Mutating a minibinder against the sigma factor SigD

The target is the RNA polymerase sigma factor SigD from Nocardiaceae.

Target sequence: MTKLQRPDALDGLEVAARHGGAASKARLYCAVRPLAVRRARVELEPHAAELVADAVCRSVVNSVPGRAASDGSLVRLVHSTTRRLIDRTDSKSRIGLPAEIEALPERLREVLIMRLIVGLDVDDTAVVLGRTHAQVLVEQHRALATLSAVAAAAAS

Starting binder sequence: MKYRFLVLARDKDDETGMNPSYAVVTKESDLPPDDPEVMDFVRERAEELAEKHGLDQVSIIPLPGYQ

Modelled complex:
């Protein structure tokens, strides 16, 4: 199994970008961008999602010098910035969720989106959604069980 | 285009779907996502998941992402 970039790696990239030059900022940009574009693609057509992702990256990188420890985890800022910029996007750029995912209770759908579509680990998902580690595990299990039951019923 | 799918595997006799095996499958292709070539690739990955876990039922759910 190829080892993926760990979520705590954003905190290290933030530190480097605060104290470093253009190369350090570019590395942070490249680490943030996949998270933003994957989240934006949930609600926006491809072109609009790419524009949001680039805007998120610029906003996050530019905010680093002014961040305080009390401002929380960088992954939370990435998520909140992405949400804000999605909300400001023209309604004509919006797409619908797959029916099976849209039918999930909102709490379960949010966990599924962060864990499986955006690809955050359990701890980062917990931080972003304001939940405990245990809640994320339980809610992911419930989301998958619900989807499996719906899919099984459709196949019969 | 990069297509993403959630694949689920379960035991046919497990009516509740409790504890399904799952994976997210990515396929890069210039073909439409419902093209047989794309779907055959995804189905093969789903069958591999089921075989790995000794399961006999698969489901494929398209995900938004890099489309």
């Amino acid at each position: 199994m190829t080892k993926l970039q760990r979520p705590d790696a954003l905190d290290g990239l933030e530190v480097a970008a605060r104290h470093g030059g253009a190369a350090s900022k570019a590395r942070l940009y490249c680490a943030v961008r996949p998270l933003a574009v994957r989240r934006a693609r949930v609600e926006l057509e491809p072109h609009a999602a790419e524009l949001v992702a680039d805007a998120v990256c610029r906003s996050v990188v530019n905010s680093v010098p002014g961040r305080a420890a009390s401002d929380g985890s960088l992954v939370r800022l990435v998520h909140s910035t992405t949400r804000r910029l999605i909300d400001r996007t023209d309604s004509k750029s919006r797409i619908g969720l797959p029916a099976e995912i849209e039918a999930l209770p909102e709490r379960l759908r949010e966990v599924l989106i962060m864990r499986l579509i955006v690809g955050l680990d359990v701890d980062d998902t917990a931080v972003v959604l304001g939940r405990t580690h245990a809640q994320v595990l339980v809610e992911q299990h419930r989301a998958l069980a619900t989807l499996s039951a719906v899919a099984a019923a459709a196949a019969s | 285009m990069k297509y993403r799918f959630l694949v689920l595997a379960r035991d046919k006799d497990d009516e509740t779907g409790m504890n399904p095996s799952y994976a997210v499958v990515t396929k890069e292709s210039d073909l439409p996502p419902d093209d047989p070539e794309v779907m055959d690739f995804v189905r093969e990955r789903a069958e591999e998941l089921a075989e790995k876990h000794g399961l006999d039922q698969v489901s494929i759910i398209p995900l938004p992402g890099y489309q």

All the complexes here are computer models, and the binding outcomes drawn from them are predicted rather than measured.

Problem 1. The baseline, meaning the best design so far, is at first the starting binder. This design mutates L to R at position 8, on the binder's first strand, where the leucine rests against target L147 and S148. Is predicted binding stronger or weaker?

Solution. Weaker, so the baseline stays. The mutant cannot be placed reliably on the target. A long, charged arginine probably suits this largely nonpolar patch of helix poorly.

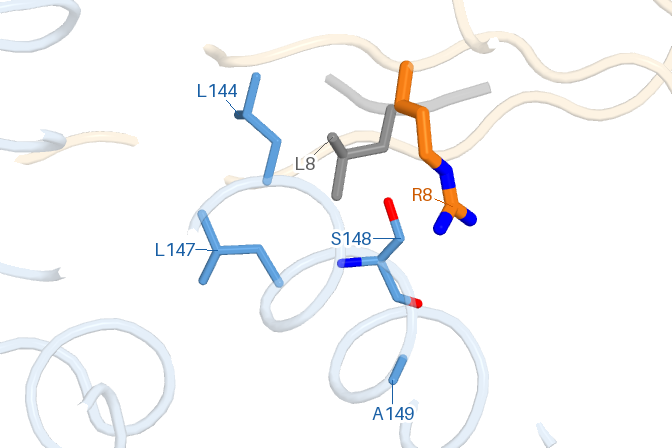
L to R at binder position 8, with the old side chain in gray, the new one in orange, and target L144, L147, S148 and A149 in blue. The close-ups each come from a single predicted structure, whose polar contacts are dashed; a bond that most other predictions lack is treated as absent in the text.

Problem 2. Binder I61, on the third strand, lies against target L147. Does I to N at position 61 impair predicted binding?

Solution. Yes, it does, and the mutation is dropped. No dependable bound arrangement emerges. The likely cause is that a polar amide makes a poor partner for the target's leucine.

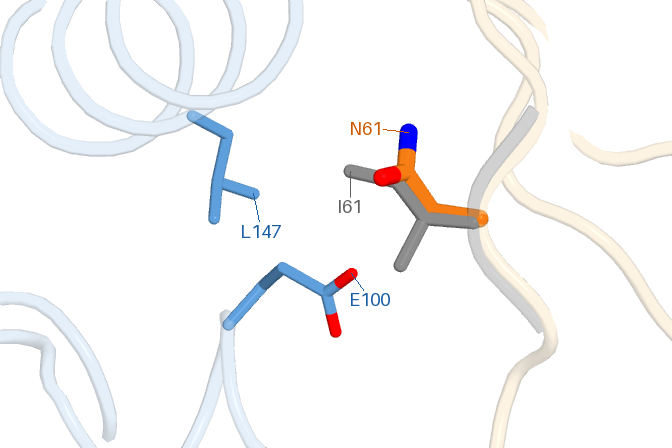
I to N at binder position 61, laid onto the earlier design's pose, with target E100 and L147.

Problem 3. Binder Y66, in the loop at the chain's end, leans on target R38. What does Y to I at position 66 do to the modelled strength of the complex?

Solution. Nothing notable, and the baseline keeps its tyrosine. Isoleucine also leans on target R38, which suggests that this contact needs some nonpolar surface but not necessarily a ring.

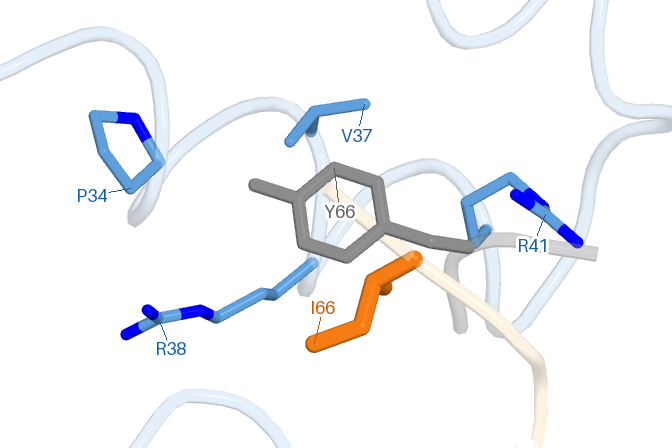
Y to I at binder position 66, with target P34, V37, R38 and R41.

Problem 4. This design combines L to F at position 63 with P to A at position 64. Both original loop residues touch target I117, and the proline also meets target V42. What is the net effect on predicted binding?

Solution. No net effect, and neither mutation is kept. Binder F63 reaches target I101 as well as I117, while binder A64 only grazes target R41. Elsewhere, binder M1 and V24 pick up target P46 and L116, respectively. Binder R4 loses its hydrogen bonds to the backbone of target L116 and I117, and binder N19 stops packing against target H141. The gains and losses may cancel.

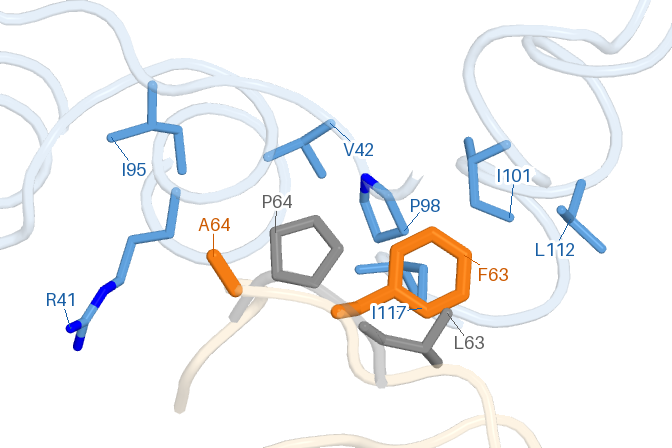
L to F at binder position 63 and P to A at position 64, with target residues including R41, V42, I101 and I117.

Problem 5. Binder L8 sits against target L147 and S148. Would L to I at position 8 hurt how the binder sticks?

Solution. No, the prediction is for no real effect, and leucine stays. Isoleucine keeps both contacts and adds target L144, although binder N19 lets go of target H141 and binder R4 loses its hydrogen bond to target L116. A nonpolar side chain of the same size seems to serve about equally well.

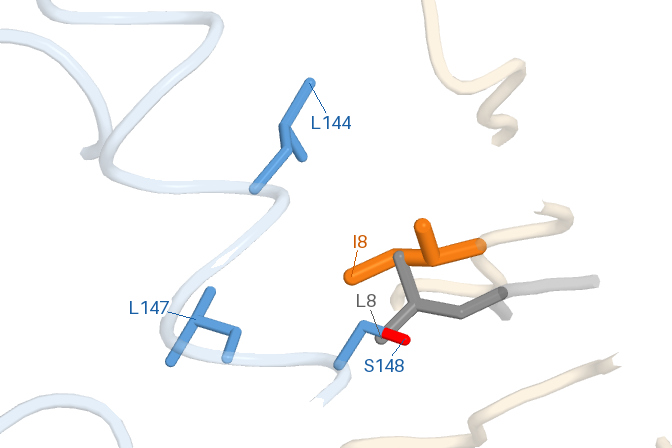
L to I at binder position 8, with target L144, L147 and S148.

Problem 6. This design pairs L to E at position 8 with S to A at position 59. The leucine contacts target L147 and S148, while the serine, on the third strand, just brushes target A151 and A152. Is computed binding stronger or weaker?

Solution. Weaker, and both mutations are discarded. The binder's placement becomes uncertain. A charge at position 8 is a plausible cause, given the arginine result, but the two mutations are not tested separately.

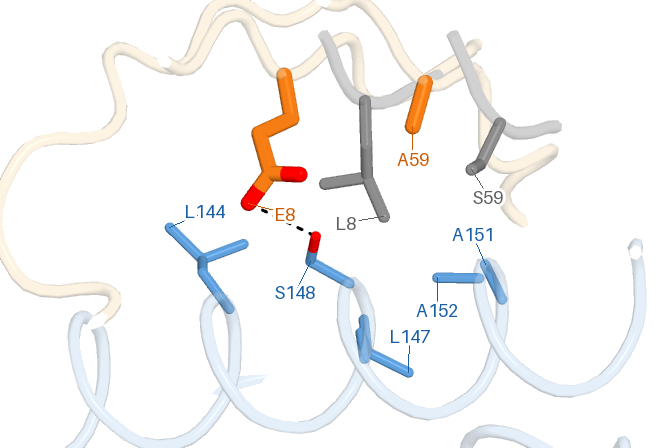
L to E at binder position 8 and S to A at position 59, with target L144, L147, S148, A151 and A152.

Problem 7. Binder I61 presses its branched side chain against target L147. Does I to A at position 61 impair binding?

Solution. Yes, binding is predicted to suffer, so isoleucine remains. The model settles on no trustworthy complex. Alanine is nonpolar but short, so this position appears to need reach as well as hydrophobic character.

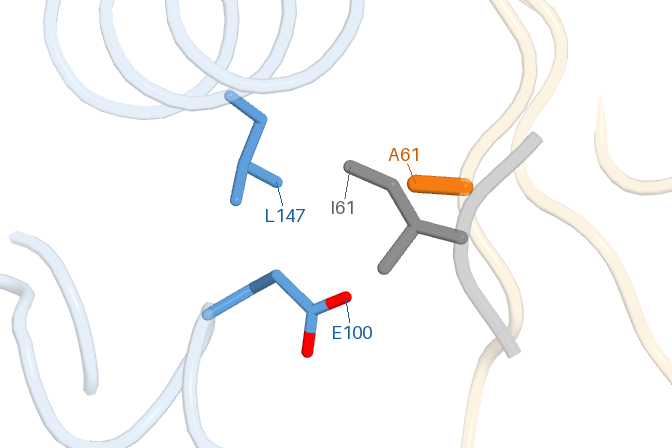
I to A at binder position 61, with target E100 and L147.

Problem 8. Binder R4, on the first strand, hydrogen bonds to the backbone of target L116 and I117, despite lying near the like charge of target R38. Both it and binder L63 rest on target I117. What do R to G at position 4 and L to R at position 63 do to the predicted strength of the complex?

Solution. They weaken it, and neither is carried forward. No clear binding mode remains. Glycine cannot supply arginine's side-chain hydrogen bonds and may loosen the strand, while the new arginine brings charge to a nonpolar contact. Either could be responsible.

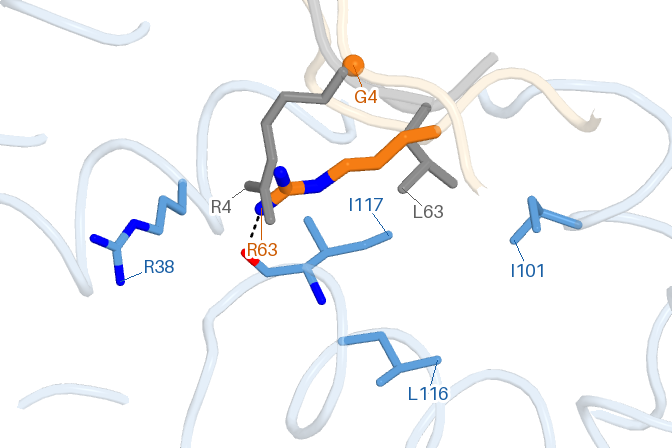
R to G at binder position 4 and L to R at position 63, with target R38, I101, L116 and I117.

Problem 9. This design makes M to F at position 18 and S to F at position 59. The loop methionine hardly reaches target H141, and the serine only skims target A151 and A152. What is the net effect on binding?

Solution. A predicted net gain, and the design becomes the baseline with both mutations. Binder F59 now lies against target A151 and A152, whereas binder F18 makes no lasting contact. The small alanines plausibly leave room for a ring to cover the helix. That points toward position 59, though this design cannot divide the credit.

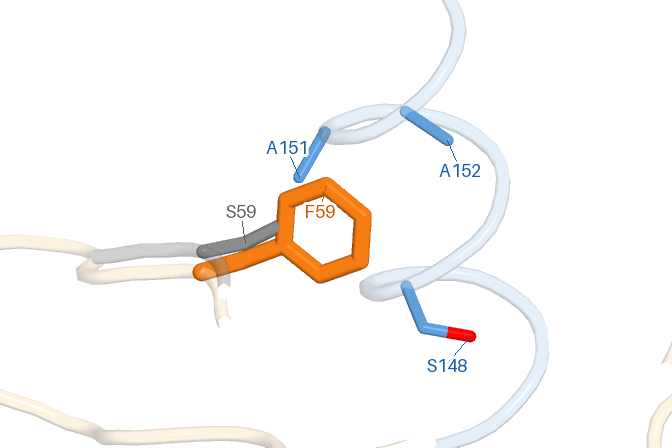
S to F at binder position 59, with target S148, A151 and A152.

Problem 10. In the new baseline, binder L63 still touches target I117. Would L to Y at position 63 hurt how the binder sticks?

Solution. Yes, it is predicted to hurt badly, and leucine stays. The mutant has no well-defined position on the target. Phenylalanine is tolerated here in design 4, so tyrosine's hydroxyl may be unwelcome among nonpolar neighbors. However, that design also changes position 64 and starts from a different baseline.

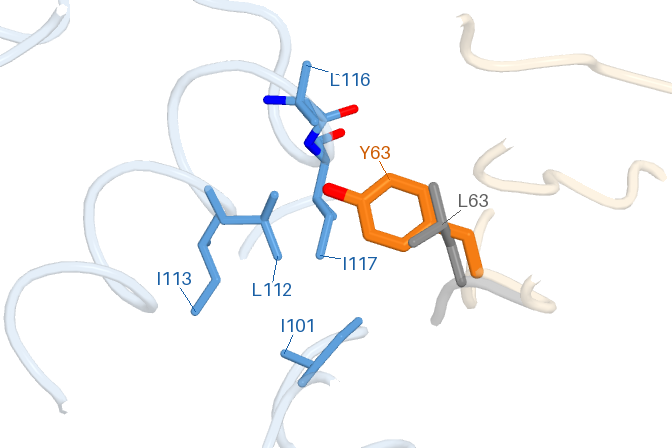
L to Y at binder position 63, laid onto the earlier design's pose, with target I101, L112, I113, L116 and I117.

Problem 11. Binder F59 covers target A151 and A152. With F to L at position 59, is modelled binding stronger or weaker?

Solution. Weaker, so phenylalanine is retained. The resulting complex is too uncertain to show new contacts. Leucine is also hydrophobic, which suggests that the ring's breadth matters over these alanines and supports a role for binder F59 in the earlier gain.

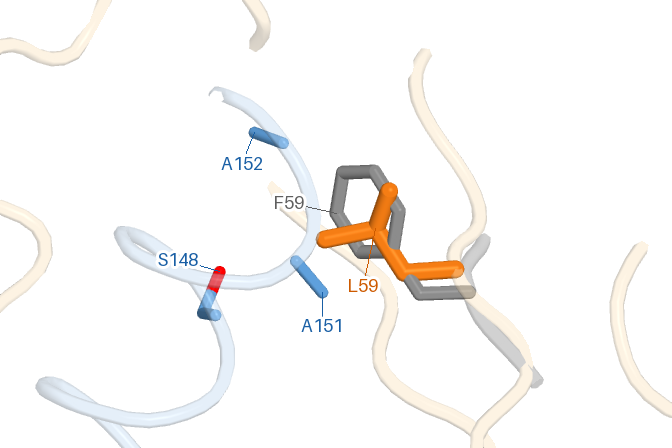
F to L at binder position 59, with target S148, A151 and A152.

Problem 12. Binder Y22, on the second strand, nestles against target L116 and L144 and hydrogen bonds to target Q140. Does Y to I at position 22 impair binding?

Solution. Yes, predicted binding is impaired, and the baseline is unchanged. No convincing fit is found. Tyrosine probably does two jobs, bridging the leucines with its ring and offering a polar tip to the glutamine, and isoleucine has neither feature.

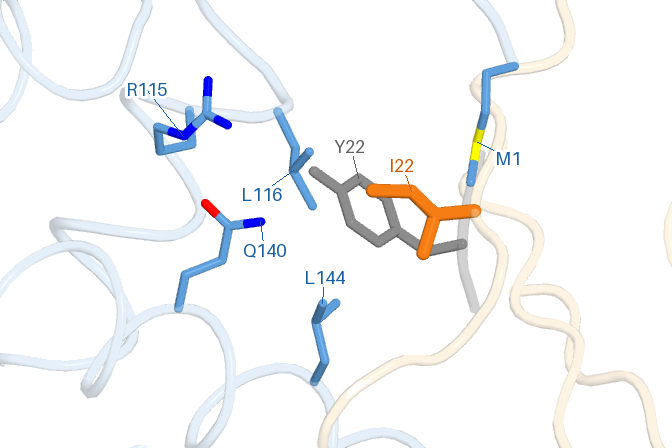
Y to I at binder position 22, with target residues including R115, L116, Q140 and L144.

Problem 13. Binder L8 remains in contact with target L147 and S148. What does L to D at position 8 do to the computed strength of the complex?

Solution. It weakens it greatly, and the mutation is rejected. The model cannot locate the binder with any certainty. Every charged residue tried here accompanies a loss, consistent with a cost for burying charge. Aspartate is also short and poorly suited to strands, which may add to the damage.

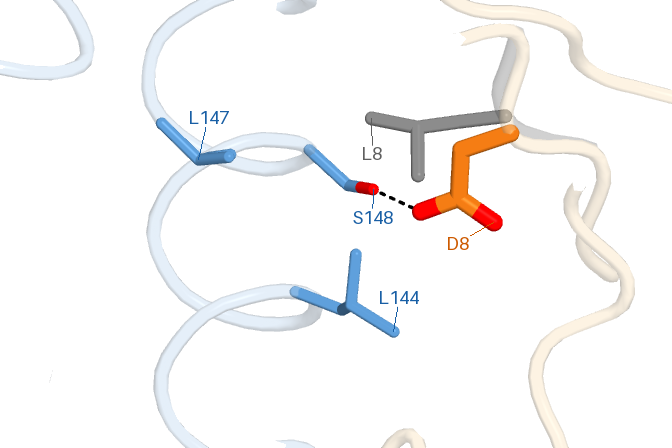
L to D at binder position 8, with target L144, L147 and S148.

Problem 14. This design joins L to V at position 6 with P to M at position 64. In the baseline, the first-strand leucine touches target L116, and the proline fits against target V42, P98 and I117. What is the net effect on binding?

Solution. A large predicted loss, so neither mutation is kept. The bound geometry is unresolved. Valine may fall short of target L116, and flexible methionine may lose proline's compact fit, but their effects cannot be separated.

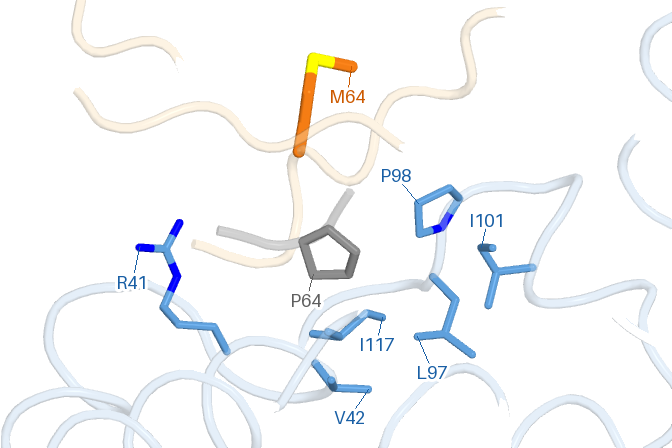
P to M at binder position 64, with target R41, V42, L97, P98, I101 and I117.

Problem 15. Binder R10, on the first strand, has only glancing contact with target S148, A149 and A152. Would R to P at position 10 hurt how the binder sticks?

Solution. Yes, it is expected to hurt, and arginine stays. No reliable complex results, and such light contacts hardly explain the loss. Proline lacks a backbone amide hydrogen and restricts the chain, so it may distort the strand that carries binder L6 and L8.

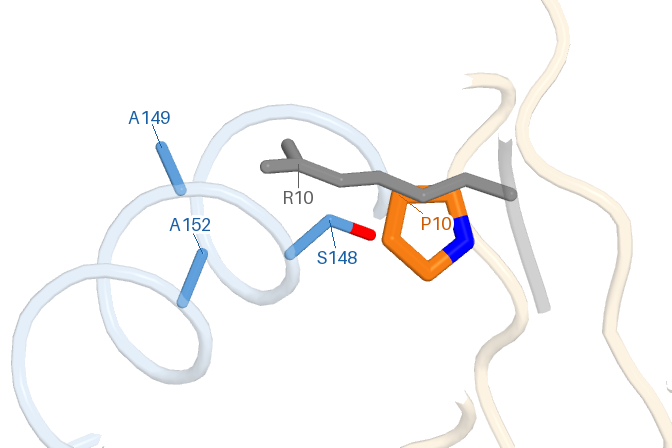
R to P at binder position 10, with target S148, A149 and A152.

Problem 16. This design has L to V at position 8 and P to W at position 20. The leucine meets target L147 and S148, and the loop proline meets target L144 and A145. Is predicted binding stronger or weaker?

Solution. Weaker, and the baseline holds. Where the mutant sits is unclear. Valine could be too short, tryptophan could be too bulky, or both could contribute.

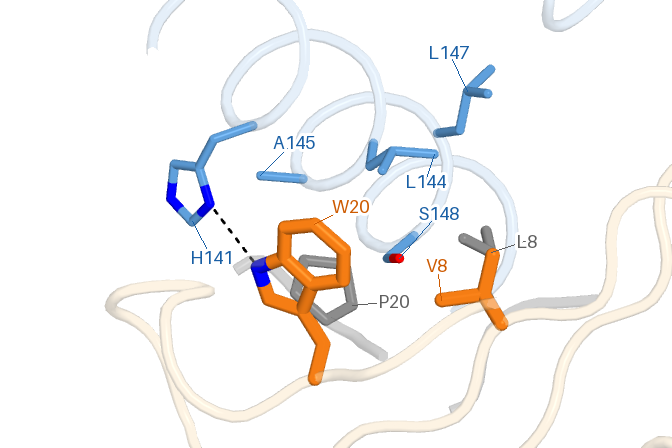
L to V at binder position 8 and P to W at position 20, with target H141, L144, A145, L147 and S148.

Problem 17. Binder P20 rests on the target helix at L144 and A145. Does P to L at position 20 impair binding?

Solution. No, it improves predicted binding, and this design becomes the baseline. Binder L20 touches target L144, as binder L8 now does too, and the backbone of binder G17 gains a hydrogen bond to target H141. Position 20 loses target A145, and binder P64 loses target P98. Replacing proline may let the loop settle against the helix while keeping a nonpolar contact.

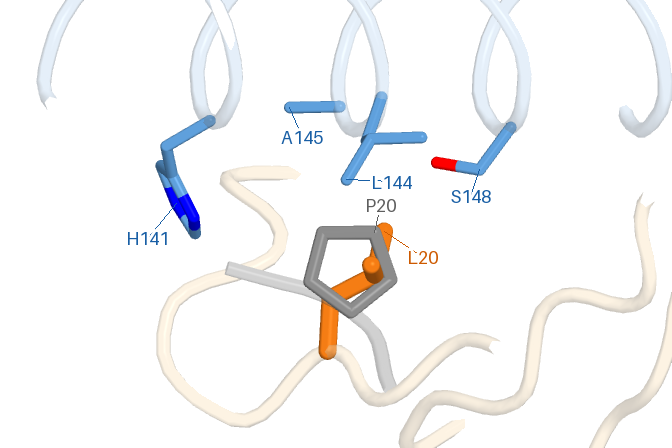
P to L at binder position 20, with target H141, L144, A145 and S148.

Problem 18. Binder I61 now contacts target E100 and L147. What does I to W at position 61 do to the predicted strength of the complex?

Solution. It strengthens it greatly, and the mutation is kept. Tryptophan spans target P98, L147 and A151. Binder R10 gains contact with target A152 and binder L20 with target A145, while the backbone hydrogen bond to target H141 passes from binder G17 to F18. Binder L8 gives up target L147, and binder F59 gives up target S148. The broad ring likely fills space between the target's loop and helix, which would also fit the losses with the smaller asparagine and alanine.

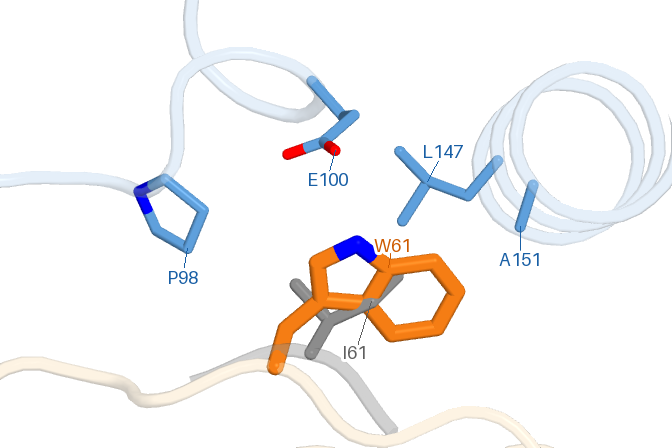
I to W at binder position 61, with target P98, E100, L147 and A151.

Design 18 is the best overall, with a confidently modelled interface and far better predicted binding than the start. It carries M to F at position 18, P to L at position 20, S to F at position 59 and I to W at position 61.

Final binder sequence: MKYRFLVLARDKDDETGFNLSYAVVTKESDLPPDDPEVMDFVRERAEELAEKHGLDQVFIWPLPGYQ

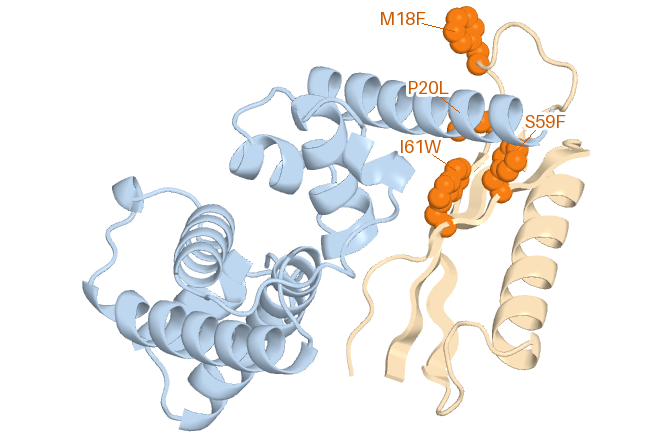
The whole final complex, with the target in pale blue, the binder in pale orange, and the side chains that differ from the start as orange spheres.

The predictions favor a binder that covers the target helix from L144 to A155 with nonpolar side chains. On the binder's third strand, that means broad aromatic rings: W61 between target P98, L147 and A151, and F59 over target A151, A152 and A155. Binder position 8 suits leucine or isoleucine, and position 20 suits leucine. Binder L6 and Y22 bridge target L116 and L144, with the tyrosine also hydrogen bonding to target Q140. Binder F18 contacts the target through its backbone, so the value of its ring is unproven.

At the other end of the modelled interface, binder R4 hydrogen bonds to the backbone of target L116 and I117, and binder L63 and P64 gather around target I117. There is some latitude here, since phenylalanine at binder position 63 with alanine at 64 is tolerated, as is isoleucine at 66 against target R38.

The predictions disfavor charge at binder position 8, small side chains at 61, leucine in place of the ring at 59, isoleucine at 22, tyrosine at 63 and proline at 10. Glycine at 4 with arginine at 63, valine at 6 with methionine at 64, and valine at 8 with tryptophan at 20 are also disfavored, though the evidence applies only to each pair.